# Substitutions in a minibinder against Agaricales glutathione peroxidase

Target, glutathione peroxidase from Agaricales: MFPRALYSRLPLHRPRPSSSSFVLSASFFASLFHIQPAASMSVKELVDSAIAENKIAIFSKSWCPYSKKAKALFAEEFPQVQTTIFELDERDDGSAIQEYLLKVSGQRTVPNIFVNGQHVGGSDDVRASFNQGKLAQLVNA

Starting binder: SAEMEMRELAEKLIRLALLAAAGGMSRRRAIRKMRRRINKKRRKYRGNPESMRLLRMMMREVETLQ

Backbone model:
């Protein structure tokens, strides 16, 4: 007969908030296949995906001078390449991210830098890699 | 199967959306990757009306993110 589709009316009356549009879109995609909607990624999923999907990923703290040096290097020498930055001091899950990074990279400290999926290390490591020409090879690979 | 590929596409779009929401990818890059994946399937399944309807719904949703 006719199923009572309670959800058919709710989306028509609700504009999408611009600041959370991605979470709403994830719910939309999930609804097409009756997938259990998730509100967020686990720390493992977030870090692994950030490293895999971004050419340059920097895990930093906003107050850290070494983090600022590393960001400046990429901004000056690779301005054409977008850098994705996680300010761990500005996130509720920052400590959990740092613990996971220690597990998968062997490094707890910030900055913790990945280029094209490869762990480069911290500020001194990325400067050394740049001076040797290796960093450019990783970025352009 | 087309149905399995459409579900796998939706799962990838969910992950890209949640990654962007968590600050793990820029908004512009996430939208670009979503469009690329949808368009690849549109080319593969252009002769399948049911798949094309789903792909249009997905693309319309991505367009709301711009």
């Amino acid at each position: 007969m006719f199923p009572r589709a309670l959800y058919s009316r709710l989306p028509l009356h609700r504009p999408r908030p611009s600041s959370s549009s991605f979470v709403l879109s994830a719910s939309f995609f999930a609804s097409l296949f009756h997938i259990q909607p998730a509100a967020s990624m686990s720390v493992k999923e977030l870090v692994d995906s950030a490293i895999a999907e971004n050419k340059i990923a920097i895990f930093s703290k906003s107050w850290c001078p070494y983090s600022k040096k590393a960001k400046a290097l990429f901004a000056e020498e690779f301005p054409q390449v977008q850098t994705t930055i996680f300010e761990l001091d500005e996130r509720d899950d920052g400590s959990a991210i740092q613990e996971y990074l220690l597990k998968v990279s062997g490094q707890r400290t910030v900055p913790n830098i990945f280029v094209n999926g490869q762990h480069v290390g911290g500020s001194d490591d990325v400067r050394a890699s740049f001076n040797q020409g290796k960093l450019a090879q990783l970025v352009n690979a | 199967s087309a149905e399995m590929e459409m579900r796998e596409l939706a799962e990838k779009l969910i992950r890209l959306a949640l990654l962007a929401a968590a600050g793990g990818m820029s908004r512009r890059r996430a939208i670009r990757k979503m469009r690329r994946r949808i368009n690849k399937k549109r080319r593969k399944y252009r002769g399948n009306p049911e798949s094309m309807r789903l792909l249009r719904m997905m693309m319309r949703e991505v367009e709301t993110l711009q």

Binding was never measured, and all structures and outcomes described here are computational predictions.

## Step 1. R15L/L19Y/R29H

The R15L/L19Y/R29H variant was predicted to engage the target far less strongly than the starting binder, which served as the reference. Binder L15 gained contact with target M41 and E45, while H29 lost the arginine's hydrogen bonds to target E53 and N54. Binder L19 had rested against target M41, S49, A50 and E53, but tyrosine shifted toward target L46 and F86. The ring may have displaced the adjoining turn, since binder A22 and G24 lost their backbone hydrogen bonds to target R91 and N54.

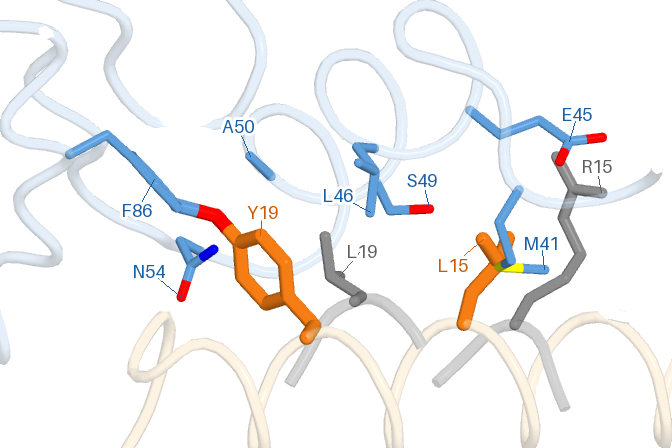
L19Y and R15L near target M41, E45, L46, A50 and F86, with old side chains gray, new ones orange and target residues blue. The close-ups each come from a single predicted structure, whose polar contacts are dashed; the description keeps to bonds found in a majority of the models.

## Step 2. R15K/G24I/L65E

Under R15K/G24I/L65E, the modelled interaction was strongly disfavored. Binder I24 reached target L46, S49, A50 and F86, binder E65 formed a salt bridge with target R16, and K15 made no lasting contact. However, binder A22 again separated from target L46 and R91. A branched side chain may have been a poor substitute for flexible glycine in this loop.

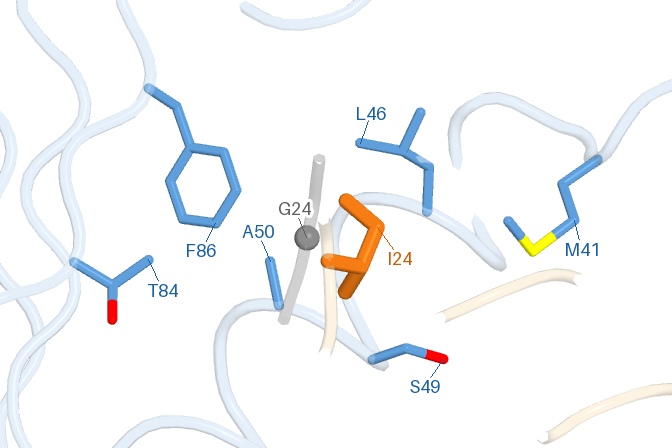
G24I beside target L46, S49, A50 and F86.

## Step 3. L13V/A17K/E61M

L13V/A17K/E61M was predicted to be highly unfavorable for binding, and the binder could not be placed reliably. In the reference, binder L13 met target F29, A17 lay against target F22 and A26, and E61 hydrogen-bonded to target S25. Shortening the leucine, burying a charge or removing the hydrogen bond could each have contributed.

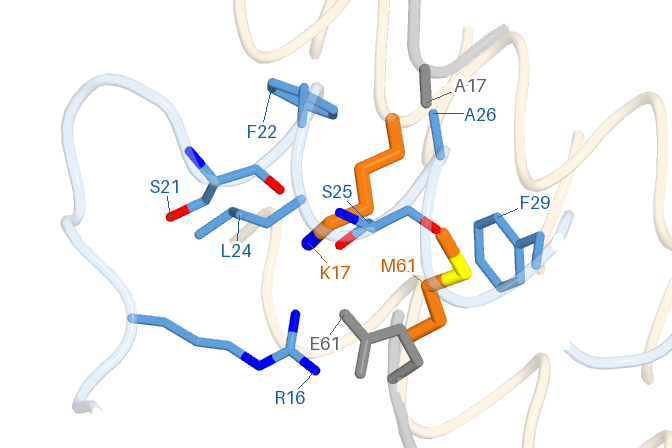
E61M and A17K overlaid on the reference pose, with target F22, S25, A26 and F29.

## Step 4. S51A/M57R

S51A/M57R left the computed stability of the complex about unchanged and was not retained. Binder position 51 had no persistent target contact with either side chain. R57 only grazed target F28, where methionine had packed, and binder M58 lost contact with target F33. This edge of the interface appeared to tolerate some loosening.

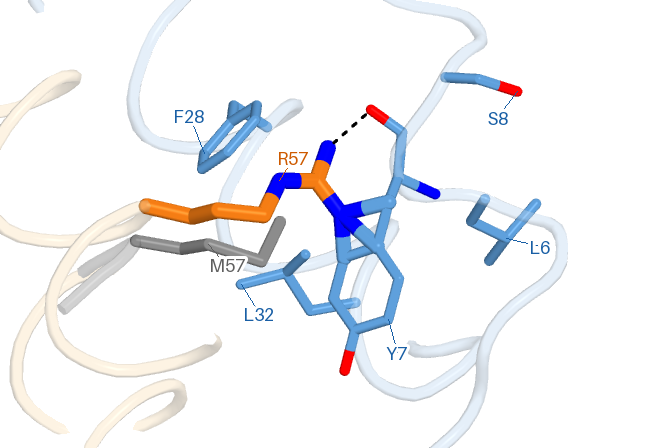
M57R near target F28 and L32.

## Step 5. I14V/L18N/A20Q

I14V/L18N/A20Q was expected to bind far more loosely than the reference, and it yielded no dependable binding geometry. Binder I14 had nestled among target A26, F29, A30 and I35, L18 against target A26 and M41, and A20 against target F22. Smaller or more polar side chains probably matched this nonpolar surface poorly, although their effects were not separated.

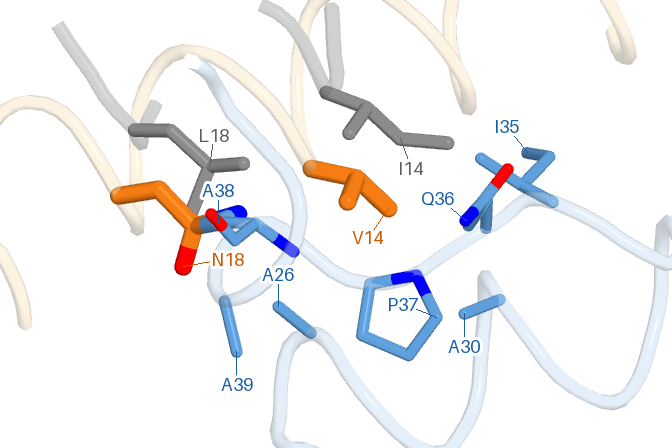
I14V and L18N with target A26, A30 and I35.

## Step 6. A17L/L18I

For A17L/L18I, predicted binding was sharply down. Binder I18 kept the leucine's partners, and L17 added target S25 and F29 to those of alanine. However, binder A30 and M34 lost target F22, and binder S26 lost its hydrogen bond to target Q82. Extra bulk on the binder's first helix may have pushed its second helix away from the target.

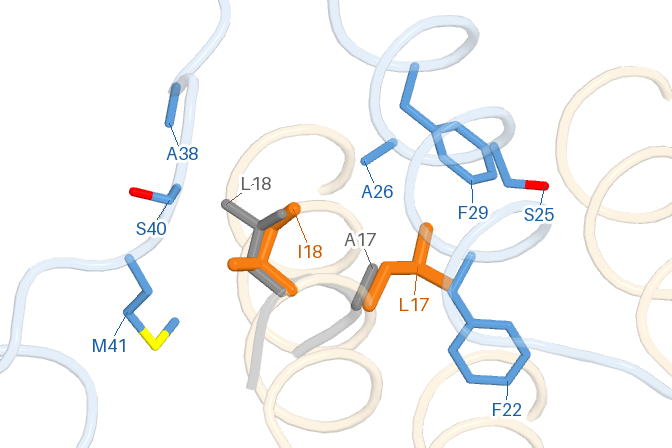
L18I and A17L with target F22, S25, A26, F29 and M41.

## Step 7. M25I/K40E

The M25I/K40E variant was predicted to engage the target more strongly than the reference did, and it became the new reference. In the binder's loop, I25 only brushed target E53 and N54, whereas methionine had leaned on E53. Position 40, in the second helix, had no steady contact before or after. Binder K33 gained packing against target E53, while R29 lost its hydrogen bond to target N54. A better-seated lysine may have helped, but neither substitution could be credited alone.

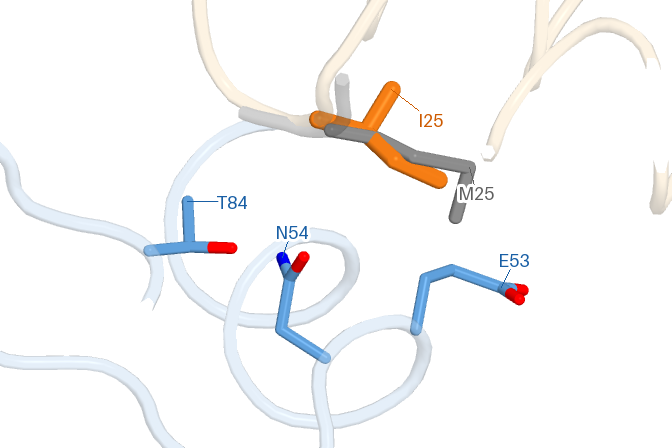
M25I near target E53, N54 and T84.

## Step 8. L13F/K33R/G47D

Under L13F/K33R/G47D, the computed interaction was disfavored. Binder F13 still met target F29, and D47 lay outside the interface. R33 preserved the salt bridge to target E53 and the hydrogen bond to its backbone, but not the lysine's packing. Binder M34 also lost target F22. These losses may have outweighed new contacts from binder R29 to target N54 and binder L54 to target F2.

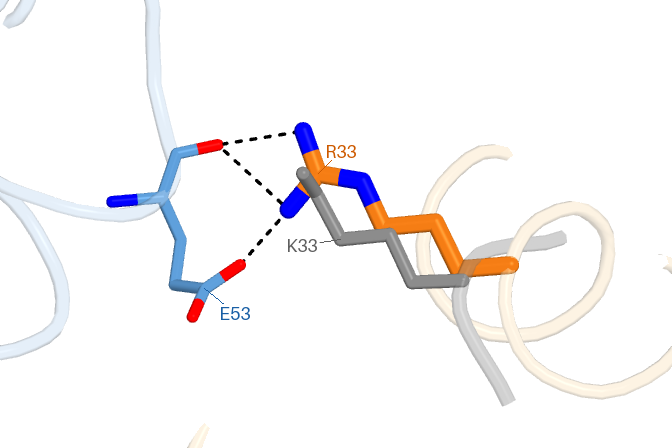
K33R beside target E53.

## Step 9. K33Y/L65I/Q66D

K33Y/L65I/Q66D was modelled as very unfavorable for binding. Binder I65 remained against target S21, F22 and S25, and terminal D66, like the glutamine, found no stable partner. Y33 scarcely reached target E53, giving up the lysine's salt bridge and hydrogen bond, and binder L19 slid from target A50 and E53 toward L46. Removing the positive charge opposite the glutamate was a plausible cause.

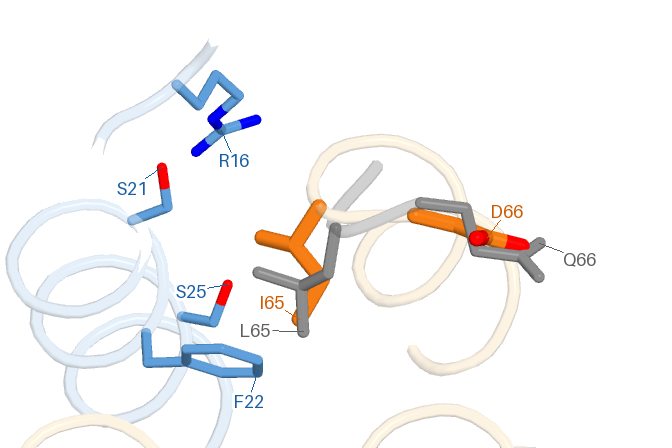
L65I and Q66D with target R16, S21, F22 and S25.

## Step 10. L19S/M34G

L19S/M34G greatly destabilized the predicted complex, leaving the binder's placement uncertain. Serine removed most of the side chain that had covered target M41, S49, A50 and E53, and glycine removed the one that had met target F22. Lost hydrophobic packing probably contributed, and glycine may also have weakened the binder's second helix.

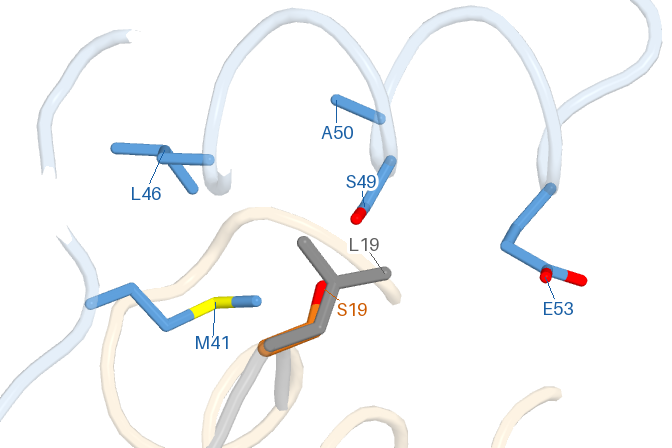
L19S overlaid on the reference pose, with target M41, L46, S49, A50 and E53.

## Step 11. R29N/S51A/L55A

R29N/S51A/L55A was expected to bind more tightly than the reference and replaced it, carrying M25I/K40E forward. Binder N29 only skimmed target Q82, to which arginine had hydrogen-bonded. Positions 51 and 55 in the third helix stayed off the interface, although nearby M57 gained contact with target L32. Alanine favors helices and may have steadied this segment, but the contacts did not clearly explain the gain, and S51A had brought none alongside M57R.

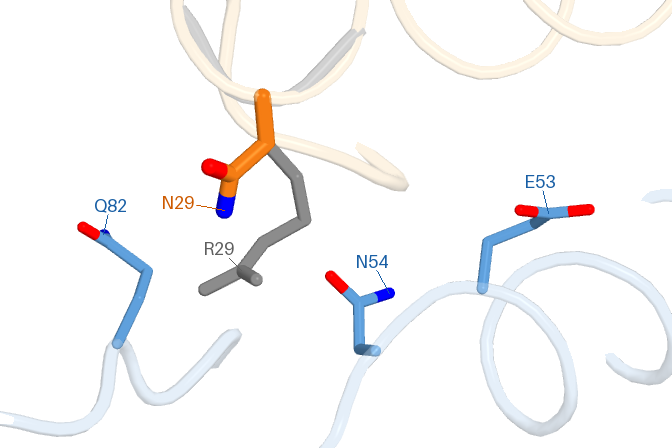
R29N near target E53, N54 and Q82.

## Step 12. A21Y/G24M/K33A

With A21Y/G24M/K33A, computed binding fell steeply. Binder Y21 extended from target S19 to S20 and V23, and M24 reached target L46, A50, F86 and R91. A33 lost the lysine's bonds to target E53, although binder R37 formed a salt bridge there instead. As with G24I, binder L19 and A22 lost contacts, suggesting that added bulk around the turn disrupted existing packing.

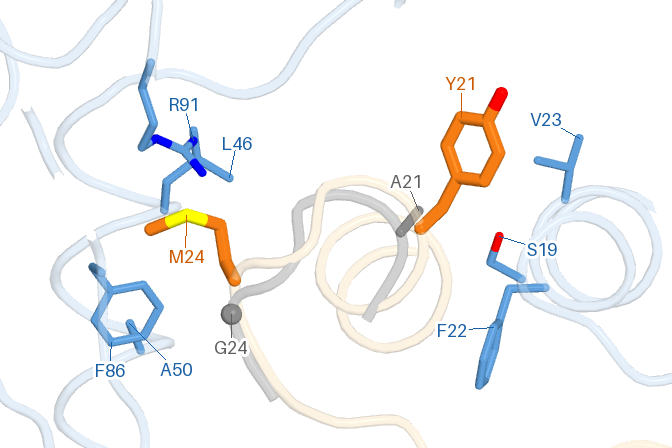
G24M and A21Y with target S19, V23, L46, A50, F86 and R91.

## Step 13. A21M/I25M

The A21M/I25M variant was predicted to engage the target far less strongly than the reference did. Binder M21 lay against target F22 and V23 instead of S19, and binder L18 lost target A26. Restored M25 again rested on target E53. Crowding at position 21 may have lifted the binder's first helix, but the reversion could also have contributed.

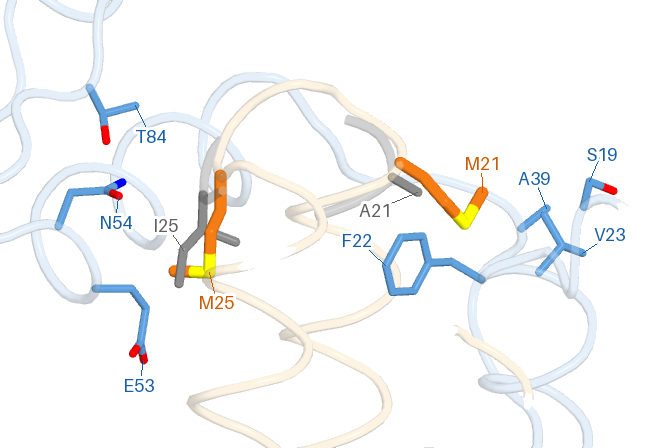
A21M and I25M with target S19, F22, V23 and E53.

## Step 14. A10R/A21I

Under A10R/A21I, the predicted interaction was heavily disfavored, and no reliable arrangement of the complex emerged. Binder A10 had sat against target F33, and A21 against target S19. These close approaches probably left little room for a long charged side chain or a branched one.

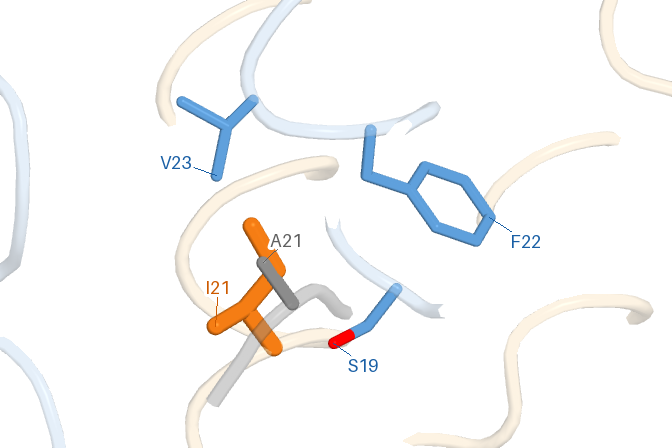
A21I overlaid on the reference pose, with target S19, F22 and V23.

## Step 15. A10V/A17V/M58L

A10V/A17V/M58L was computed to be strongly unfavorable for binding. Both valines added contact with target F29, while L58 kept that partner but lost target L32. Along the binder's first helix, M6, I14 and A21 parted from target F33, A26 and S19, respectively. Even modest enlargement of the alanines may have prevented the helix from lying flush.

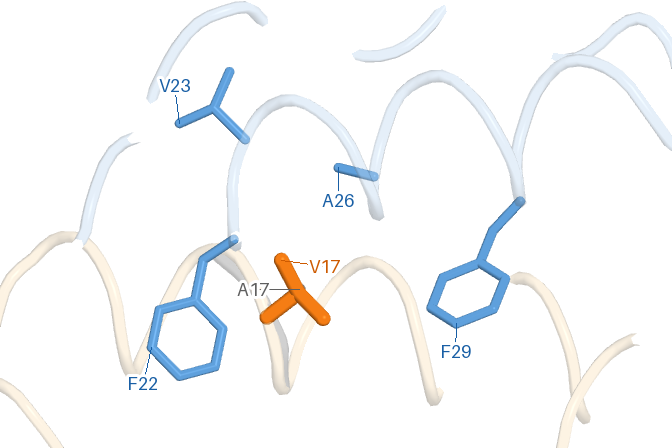
A17V among target F22, V23, A26 and F29.

## Step 16. M34Y/M57F

M34Y/M57F greatly destabilized the modelled complex. Binder Y34 kept target F22 and added F29, but F57 made only glancing contact with target F28 and L32, where methionine had fitted. Binder K12 and L16 lost their hold on target E53, while binder R37 gained a salt bridge to it. Rigid rings may have adapted to these sites less well than flexible methionines.

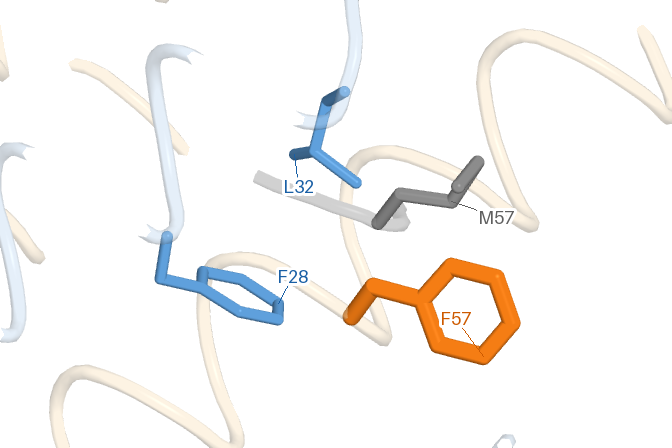
M57F beside target F28 and L32.

## Final design and target preferences

The best design was the reference from step 11, which carried M25I/R29N/K40E/S51A/L55A and was predicted to bind far better than the starting binder.

Final binder: SAEMEMRELAEKLIRLALLAAAGGISRRNAIRKMRRRINEKRRKYRGNPEAMRLARMMMREVETLQ

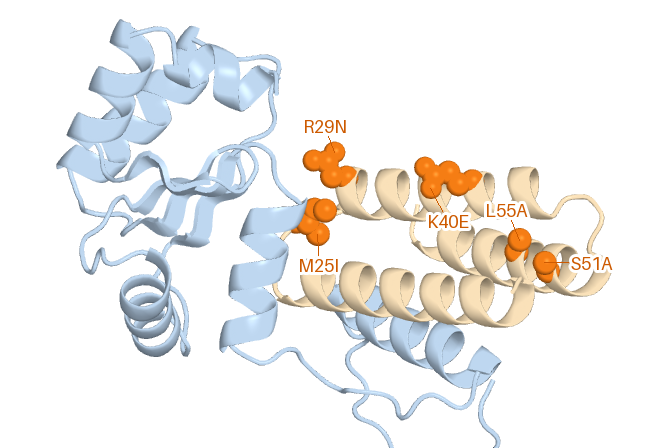
The final complex, with the target pale blue, the binder pale orange and side chains that differ from the start as orange spheres.

The predictions favored a closely fitting nonpolar face against the target helix bearing F22, A26, F29 and F33. Binder M6, L13, I14 and L18 supplied aliphatic packing, interspersed with small alanines at 10, 17, 20 and 21. Flexible methionines at binder positions 34, 57 and 58 met target F22, F28, F29 and L32, while binder E61 hydrogen-bonded to target S25 and binder L65 packed beside it.

At the neighboring patch, the predictions favored leucine at binder position 19, with A22 and G24 presenting their backbones to target R91 and N54. Lysines at binder positions 12 and 33 paired with target E53. The retained substitutions lay at the margin of the interface or outside it.

The changes to avoid, according to the predictions, were enlarging binder A10, A17, A21 or G24, making the nonpolar face polar, and replacing L19 or K33, even when new contacts appeared. Because every step combined substitutions, these preferences for individual positions remained inferences.